# Nanobody variants against SLV.32

Target, SLV.32 from Streptomyces: MWLPAPEMRGRLRRAAGFTQAQVAQALGVGRVQVARWETGYADPSGVRRTAYSRLLRELMRQHPEASPTAATT

Starting nanobody, numbered sequentially along the chain: QVQLVESGGGLVQPGGSLRLSCAASGFNMVLYSMNWVRQPPGKGLEWVSDINSLFGSITYVDSVEGRFTIIRDNDKKMVYLQMTSLKTEDTAVYYCAKDQGGGGREGLEHEGQGTQVTVSS

The predicted pose of the binder on its target:
């Protein structure tokens, strides 16, 4: 599953009003792991990657203003 | 403020159908499993069904499998329970519930009044 760049992941989360802890709880990981994903120190794998990709795709749909190429919106 | 408002209950005969609705507000549903739970007369809460769009799962308690269908609409902030082939043992107050995250059934939060379903001949 494709993931947006690490800095976009945090931008989308903030645009949606979610804390790192809320995303972590939803994905069954610790808050620090979400922080590592948002800074590029790690990427999720397996079922968590699929779930994270689905979340971020939905957030991109809900918050087109968070995209650096916001000319599409 | 998280709010869940249930509706669509009523009195039906055995074999009948009802569609329950849950209107959600005060949170973005995409992070959460949404659930139906029920409380039969004089009993505690029983989990009925859940739907999680992040992990792509839908589950039901065995006694309603094949008869009930859970549906979620994140854009409209609605969850539905389509009930068919209703039996007298389905009589209960039905509540919509949000999990705490991660899709677990422990710590389910319900805040609405519920909607009464009575199946009686």
């Amino acid at each position: 599953m494709w993931l947006p760049a690490p800095e976009m992941r945090g931008r989308l989360r903030r645009a949606a009003g979610f804390t790192q802890a809320q995303v972590a709880q939803a994905l069954g990981v610790g808050r620090v792991q979400v922080a590592r994903w948002e800074t590029g120190y790690a990427d999720p794998s397996g079922v968590r990657r699929t779930a994270y990709s689905r979340l971020l795709r939905e957030l991109m749909r809900q918050h087109p203003e968070a995209s650096p190429t916001a000319a599409t919106t | 403020q998280v709010q869940l408002v249930e509706s669509g209950g009523g009195l039906v005969q055995p074999g009948g159908s009802l569609r329950l609705s849950c209107a959600a507000s005060g949170f973005n549903m995409v992070l959460y499993s949404m659930n139906w739970v029920r409380q039969p007369p004089g009993k505690g809460l029983e989990w009925v069904s859940d739907i999680n769009s992040l992990f792509g799962s839908i589950t039901y308690v065995d006694s309603v499998e094949g008869r009930f269908t859970i549906i979620r609409d994140n854009d409209k902030k609605m969850v539905y329970l389509q009930m068919t082939s209703l039996k007298t043992e389905d009589t209960a107050v039905y509540y919509c519930a949000k999990d705490q995250g991660g899709g677990g059934r422990e710590g389910l939060e319900h805040e609405g009044q519920g909607t009464q379903v009575t199946v009686s001949s």

All structures and binding outcomes here are computed predictions, not measurements.

## The hydrophobic contacts and the CDR3 edge

The predicted outcome of Phe55Tyr+Gly101Ala is a loss of binding against the starting design, the first reference. Binder Phe55 rests against target Leu27 and Ala51, while binder Gly101 grazes target Gln25 and Ala26. The variant has no reliable placement, so the cost could come from the added hydroxyl, the added methyl or both.

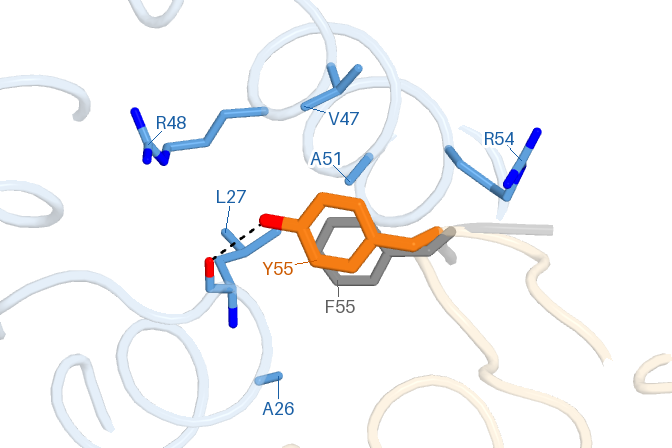
Phe55Tyr near target Leu27, Val47 and Ala51, with the old side chain gray, the new one orange and target residues blue. Only one of the repeated predictions is pictured each time, with dashes for its possible hydrogen bonds; only those that persist from model to model count as bonds in the text.

With Leu31Gly+Tyr32Leu, the binder is predicted to bind far less tightly. Binder Leu31 nestles among target Phe18, Gln22, Ala26 and Leu55, whereas binder Tyr32 only brushes Gln22. No dependable pose emerges. Losing the leucine plausibly uncovers a hydrophobic patch, though neither change is tested alone.

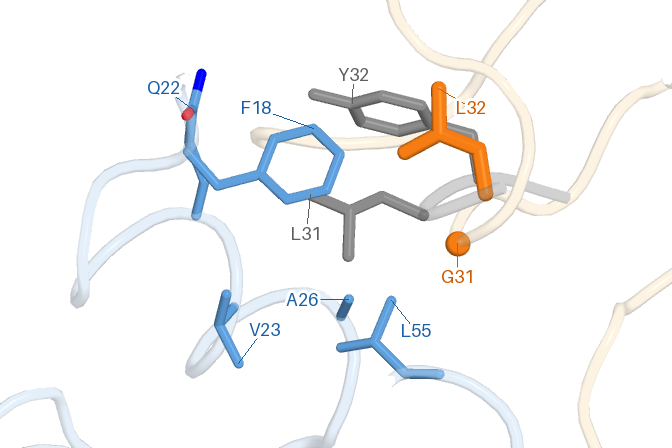
Leu31Gly+Tyr32Leu laid onto the earlier pose, beside target Phe18, Gln22 and Leu55.

Variant Gln100Leu+Gly107Asn shows a computed gain in affinity and becomes the reference. Binder position 100 trades a backbone hydrogen bond to target Gln25 for packing against Gln22 and Gln25, and binder Gly102 loses its backbone bond to that same Gln25. Position 107 makes no lasting contact either way. The new packing may explain the gain, but the changes are not separated, and both carry forward.

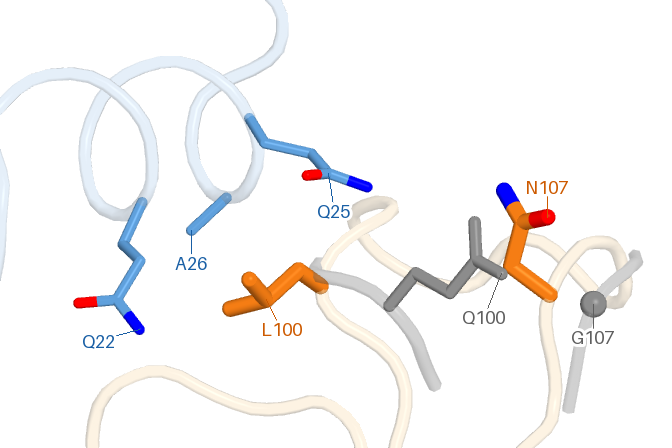
Gln100Leu+Gly107Asn with target Gln22, Gln25 and Ala26.

Introduced into this binder, Ser53Asp+Leu100Tyr impairs predicted binding. Binder Tyr100 keeps leucine's packing against target Gln25 but loses Gln22, perhaps because the ring fits less well. Binder Asp53, despite its complementary charge, only skims target Arg54, as serine does.

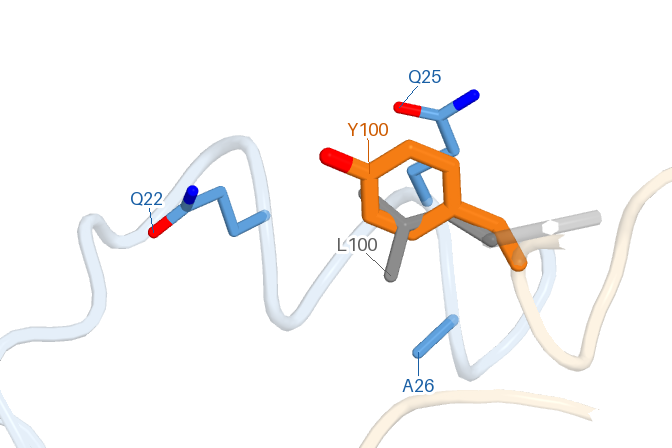
Leu100Tyr beside target Gln22, Gln25 and Ala26.

Leu54Glu against the reference gives a large predicted advantage to the reference. Binder Leu54 leans on target Leu55 and makes a backbone hydrogen bond to target Arg54. The variant cannot be placed with confidence, but a carboxylate probably suits this nonpolar spot poorly, even with an arginine nearby.

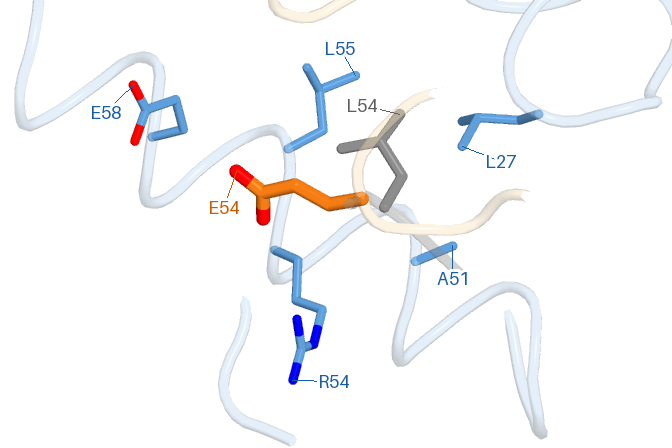
Leu54Glu among target Leu27, Arg54, Leu55 and Glu58.

The modelled outcome of Leu100Val is a loss. The binder's shorter, branched valine contacts target Gln25 and Ala26 in place of Gln22 and Gln25. Like tyrosine, it gives up Gln22, which may matter when this position relies on hydrophobic packing.

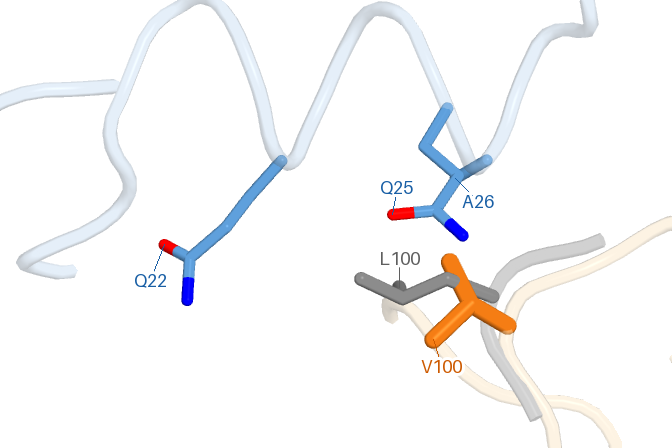
Leu100Val beside target Gln22, Gln25 and Ala26.

## CDR1 and CDR2 around target Phe18 and Leu55

With Tyr32Asn, the binder is expected to hold the target less tightly. Its light contact with target Gln22 disappears, and binder Leu31 loses the packing against target Val23 that it has in the current reference. The aromatic ring may therefore help position its neighbor.

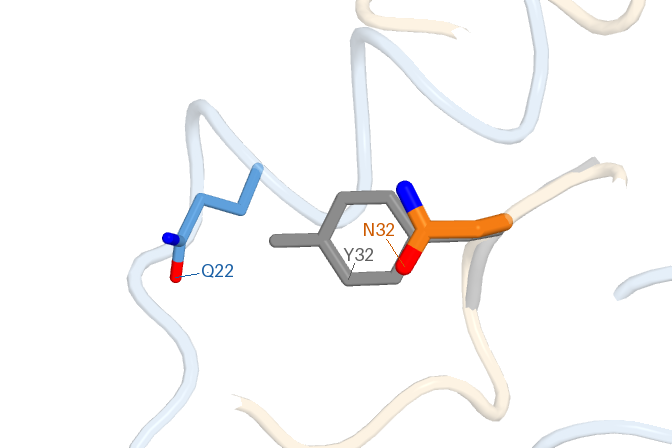
Tyr32Asn next to target Gln22.

Variant Asn28Arg+Leu54Val shows a large loss in predicted affinity. Binder Asn28 lies against target Phe18 and hydrogen-bonds to target Gln62, while binder Leu54 meets target Arg54 and Leu55. Arginine may be too long or valine too short, but without a trustworthy pose the cause stays open.

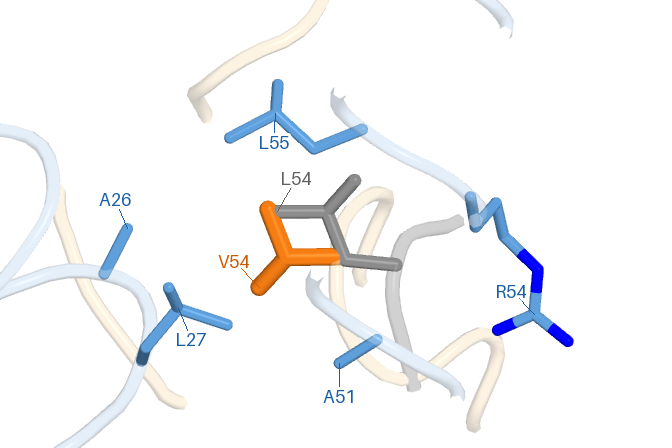
Leu54Val among target Leu27, Ala51, Arg54 and Leu55.

## CDR3 beside target Gln25

Once introduced, Leu100Lys improves predicted binding and gives the new reference. Binder Lys100 replaces leucine's packing against target Gln22 and Gln25 with a backbone hydrogen bond to Gln25, so packing on Gln22 is evidently dispensable. A flexible, charged side chain may suit this polar edge, although no salt bridge appears.

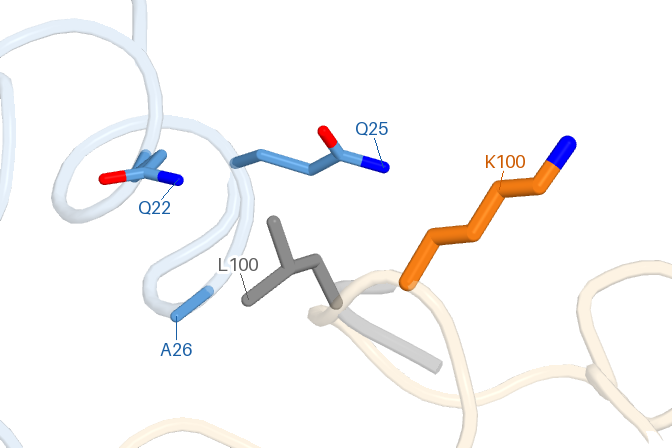
Leu100Lys beside target Gln22, Gln25 and Ala26.

Between Gly101Ser and the reference, the prediction strongly favors the reference. The binder residue's faint contacts merely shift from target Gln25 and Ala26 to Gln22 and Gln25, which does not explain so large a loss. The loop may need a backbone shape that glycine adopts most easily.

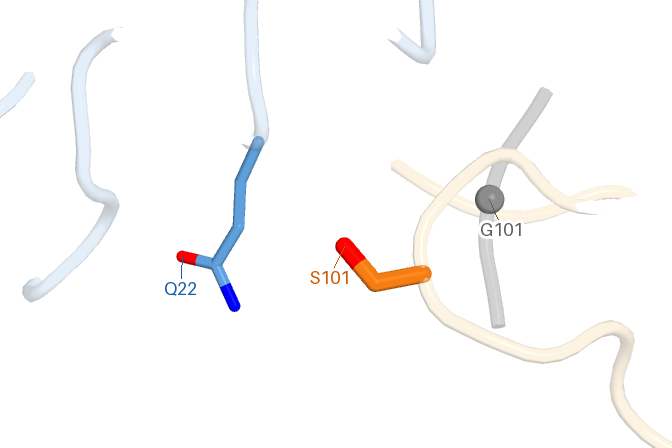
Gly101Ser near target Gln22, with the old binder laid onto the new pose.

The computed outcome of Ser53Thr+Lys100Gln is weaker binding. Binder position 53 still only grazes target Arg54, and position 100 keeps its backbone hydrogen bond to target Gln25. These unchanged contacts leave the loss unexplained.

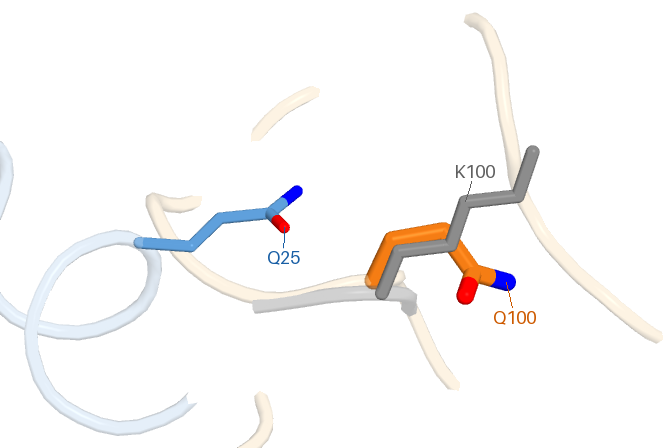
Lys100Gln next to target Gln25.

## The three loops along the target's helices

With Leu54Glu+Gly102Tyr, predicted binding is far weaker. In the reference, binder Leu54 engages target Arg54 and Leu55, and binder Gly102 lightly touches target Gln25 and Ala26. The variant's placement is uncertain. Since Leu54Glu is very costly alone, this says little about the tyrosine.

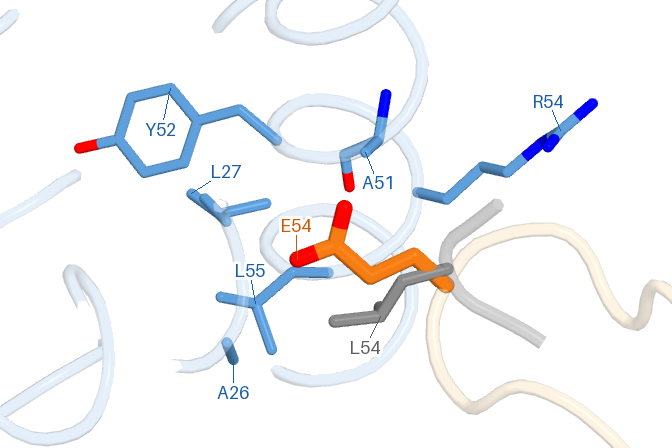
Leu54Glu laid onto the earlier pose, among target Leu27, Arg54 and Leu55.

Variant Tyr32Ala+Gly56Ser shows a steep drop in computed affinity. Both original binder residues make only glancing contacts, Tyr32 with target Gln22 and Gly56 with target Arg54, yet the variant finds no convincing pose. This fits a supporting role for the ring, though serine may also contribute.

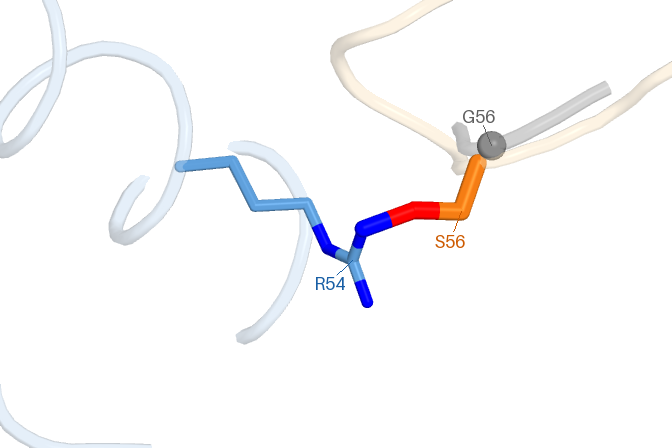
Gly56Ser next to target Arg54.

In this binder, Asn28Arg+Ser53Trp severely impairs modelled binding. Bulky residues replace both binder Asn28, which meets target Phe18 and Gln62, and binder Ser53, at the fringe of target Arg54. Crowding is plausible at either site, but there is no reliable pose to show it.

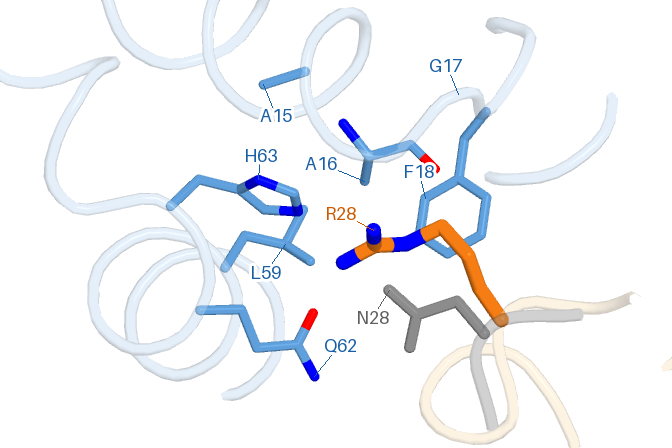
Asn28Arg laid onto the earlier pose, near target Phe18, Leu59 and Gln62.

Gly101His against the reference leaves the reference far ahead in predicted binding. Binder His101 gains packing and a backbone hydrogen bond with target Gln25, but binder Leu31 loses target Val23. Together with the serine result, this suggests that glycine's small size or flexibility is worth more than added local contacts.

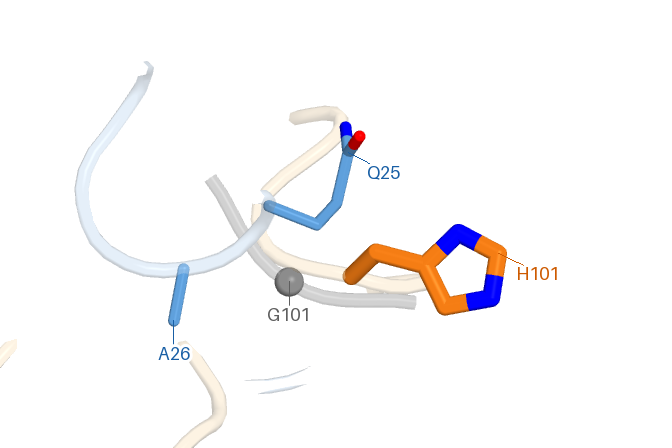
Gly101His beside target Gln25 and Ala26.

The predicted outcome of Phe55Tyr+Gly102His is a large loss. The pair adds a hydroxyl where the binder meets nonpolar target Leu27 and Ala51, and a ring where it skims target Gln25 and Ala26. Either could interfere, and the variant's pose is too uncertain to tell.

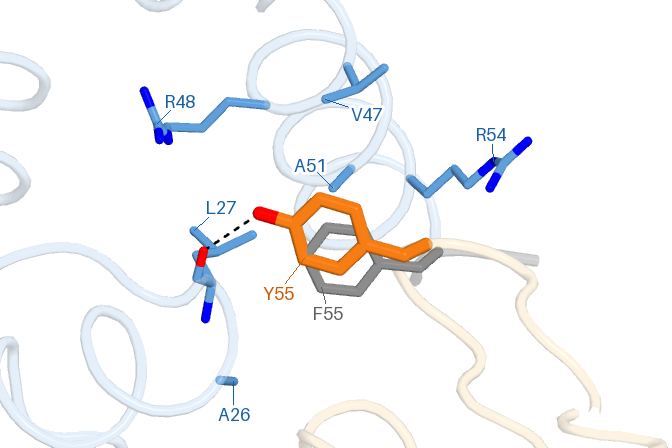
Phe55Tyr near target Leu27, Val47 and Ala51.

With Leu31Met+Tyr32Lys, the binder is expected to bind far less tightly. In the reference, binder Leu31 fits among target Phe18, Gln22, Val23, Ala26 and Leu55, with binder Tyr32 just reaching Gln22. No firm pose results. Methionine may match the patch less well, or lysine may fail to stand in for the ring.

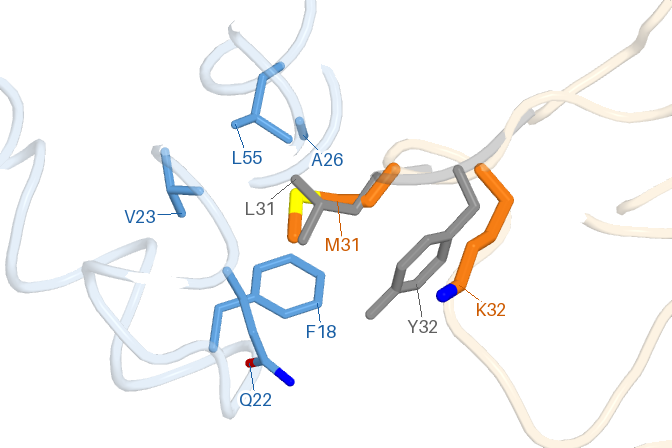
Leu31Met+Tyr32Lys with target Phe18, Gln22, Val23 and Leu55.

## CDR2 beside target Arg54

Variant Phe55Tyr+Gly101Thr shows a large loss in modelled affinity. Binder Tyr55 keeps its packing on target Leu27 and Ala51, reaches Val47, hydrogen-bonds to the Leu27 backbone and makes a backbone bond to Arg54. Binder Leu54 gains target Ala26 and Leu27, and binder Thr101 presses on target Gln25. However, binder Leu31 loses target Val23, as with Gly101His. Replacing the glycine may outweigh the new contacts, though Phe55Tyr is never tested alone.

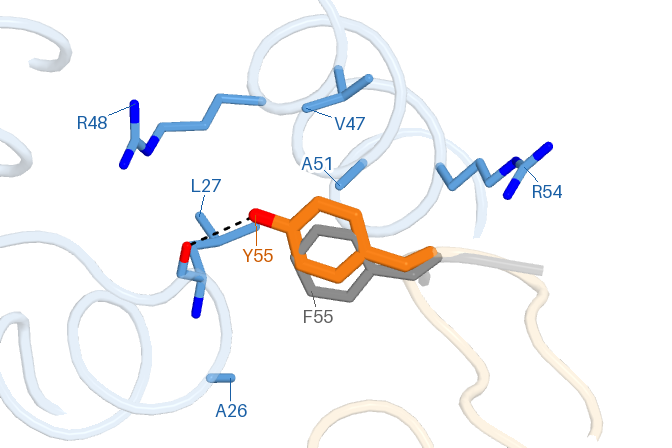
Phe55Tyr with target Leu27, Val47, Ala51 and Arg54.

Introducing Gly56Glu+Glu106Asp improves predicted binding, and both changes enter the reference. Where glycine hardly reaches target Arg54, binder Glu56 lies against it and forms a salt bridge. Binder Gly102 also regains its backbone bond to target Gln25. Position 106 has no lasting contact before or after, so charge pairing is the likelier cause, although it is not isolated.

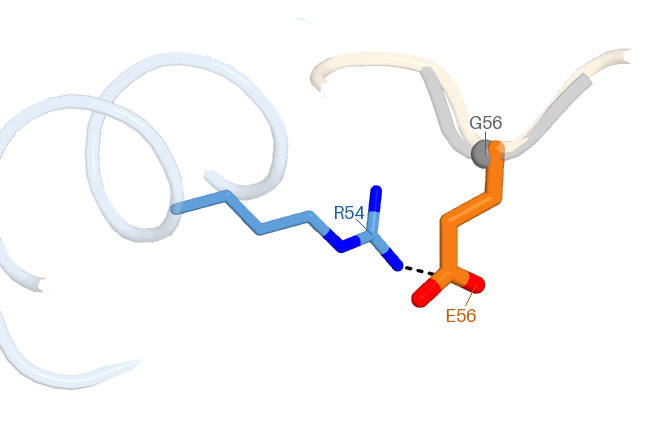
Gly56Glu next to target Arg54.

## The interface as a whole

The best design overall carries Gly56Glu+Gln100Lys+Glu106Asp+Gly107Asn: QVQLVESGGGLVQPGGSLRLSCAASGFNMVLYSMNWVRQPPGKGLEWVSDINSLFESITYVDSVEGRFTIIRDNDKKMVYLQMTSLKTEDTAVYYCAKDKGGGGRDNLEHEGQGTQVTVSS

Its predicted binding is far better than that of the start, and its interface is modelled with moderate confidence.

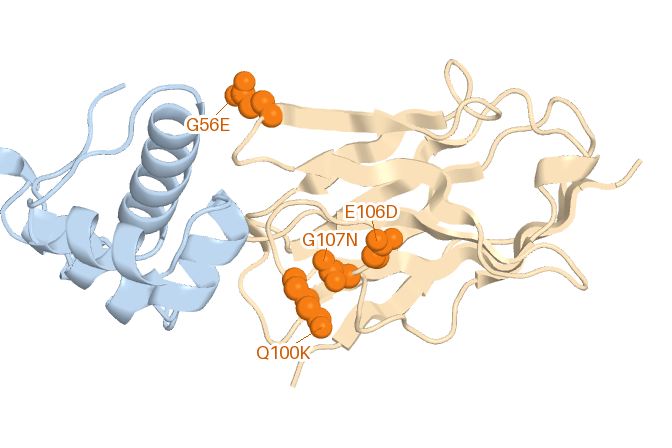
The final complex, with the target pale blue, the binder pale orange and side chains that differ from the start as orange spheres.

The predictions favor a hydrophobic center, with binder Val30 and Leu31 over target Phe18 and Leu55, binder Leu54 against target Leu55, and binder Phe55 on target Leu27 and Ala51. Polar contacts surround it: binder Asn28 bonds to target Gln62, the acidic binder Glu56 pairs with target Arg54, and the backbone of binder Gly102 meets that of target Gln25.

They also favor an aromatic tyrosine at binder position 32, glycine at 101 and lysine at 100, although none is a prominent contact in the final model. The clearest things to avoid are glutamate at 54, a side chain at 101 and removal of the ring at 32. Changes at 28, 31, 53, 55 and 102 are tried only in pairs, all unfavorable, so the case against each is less certain.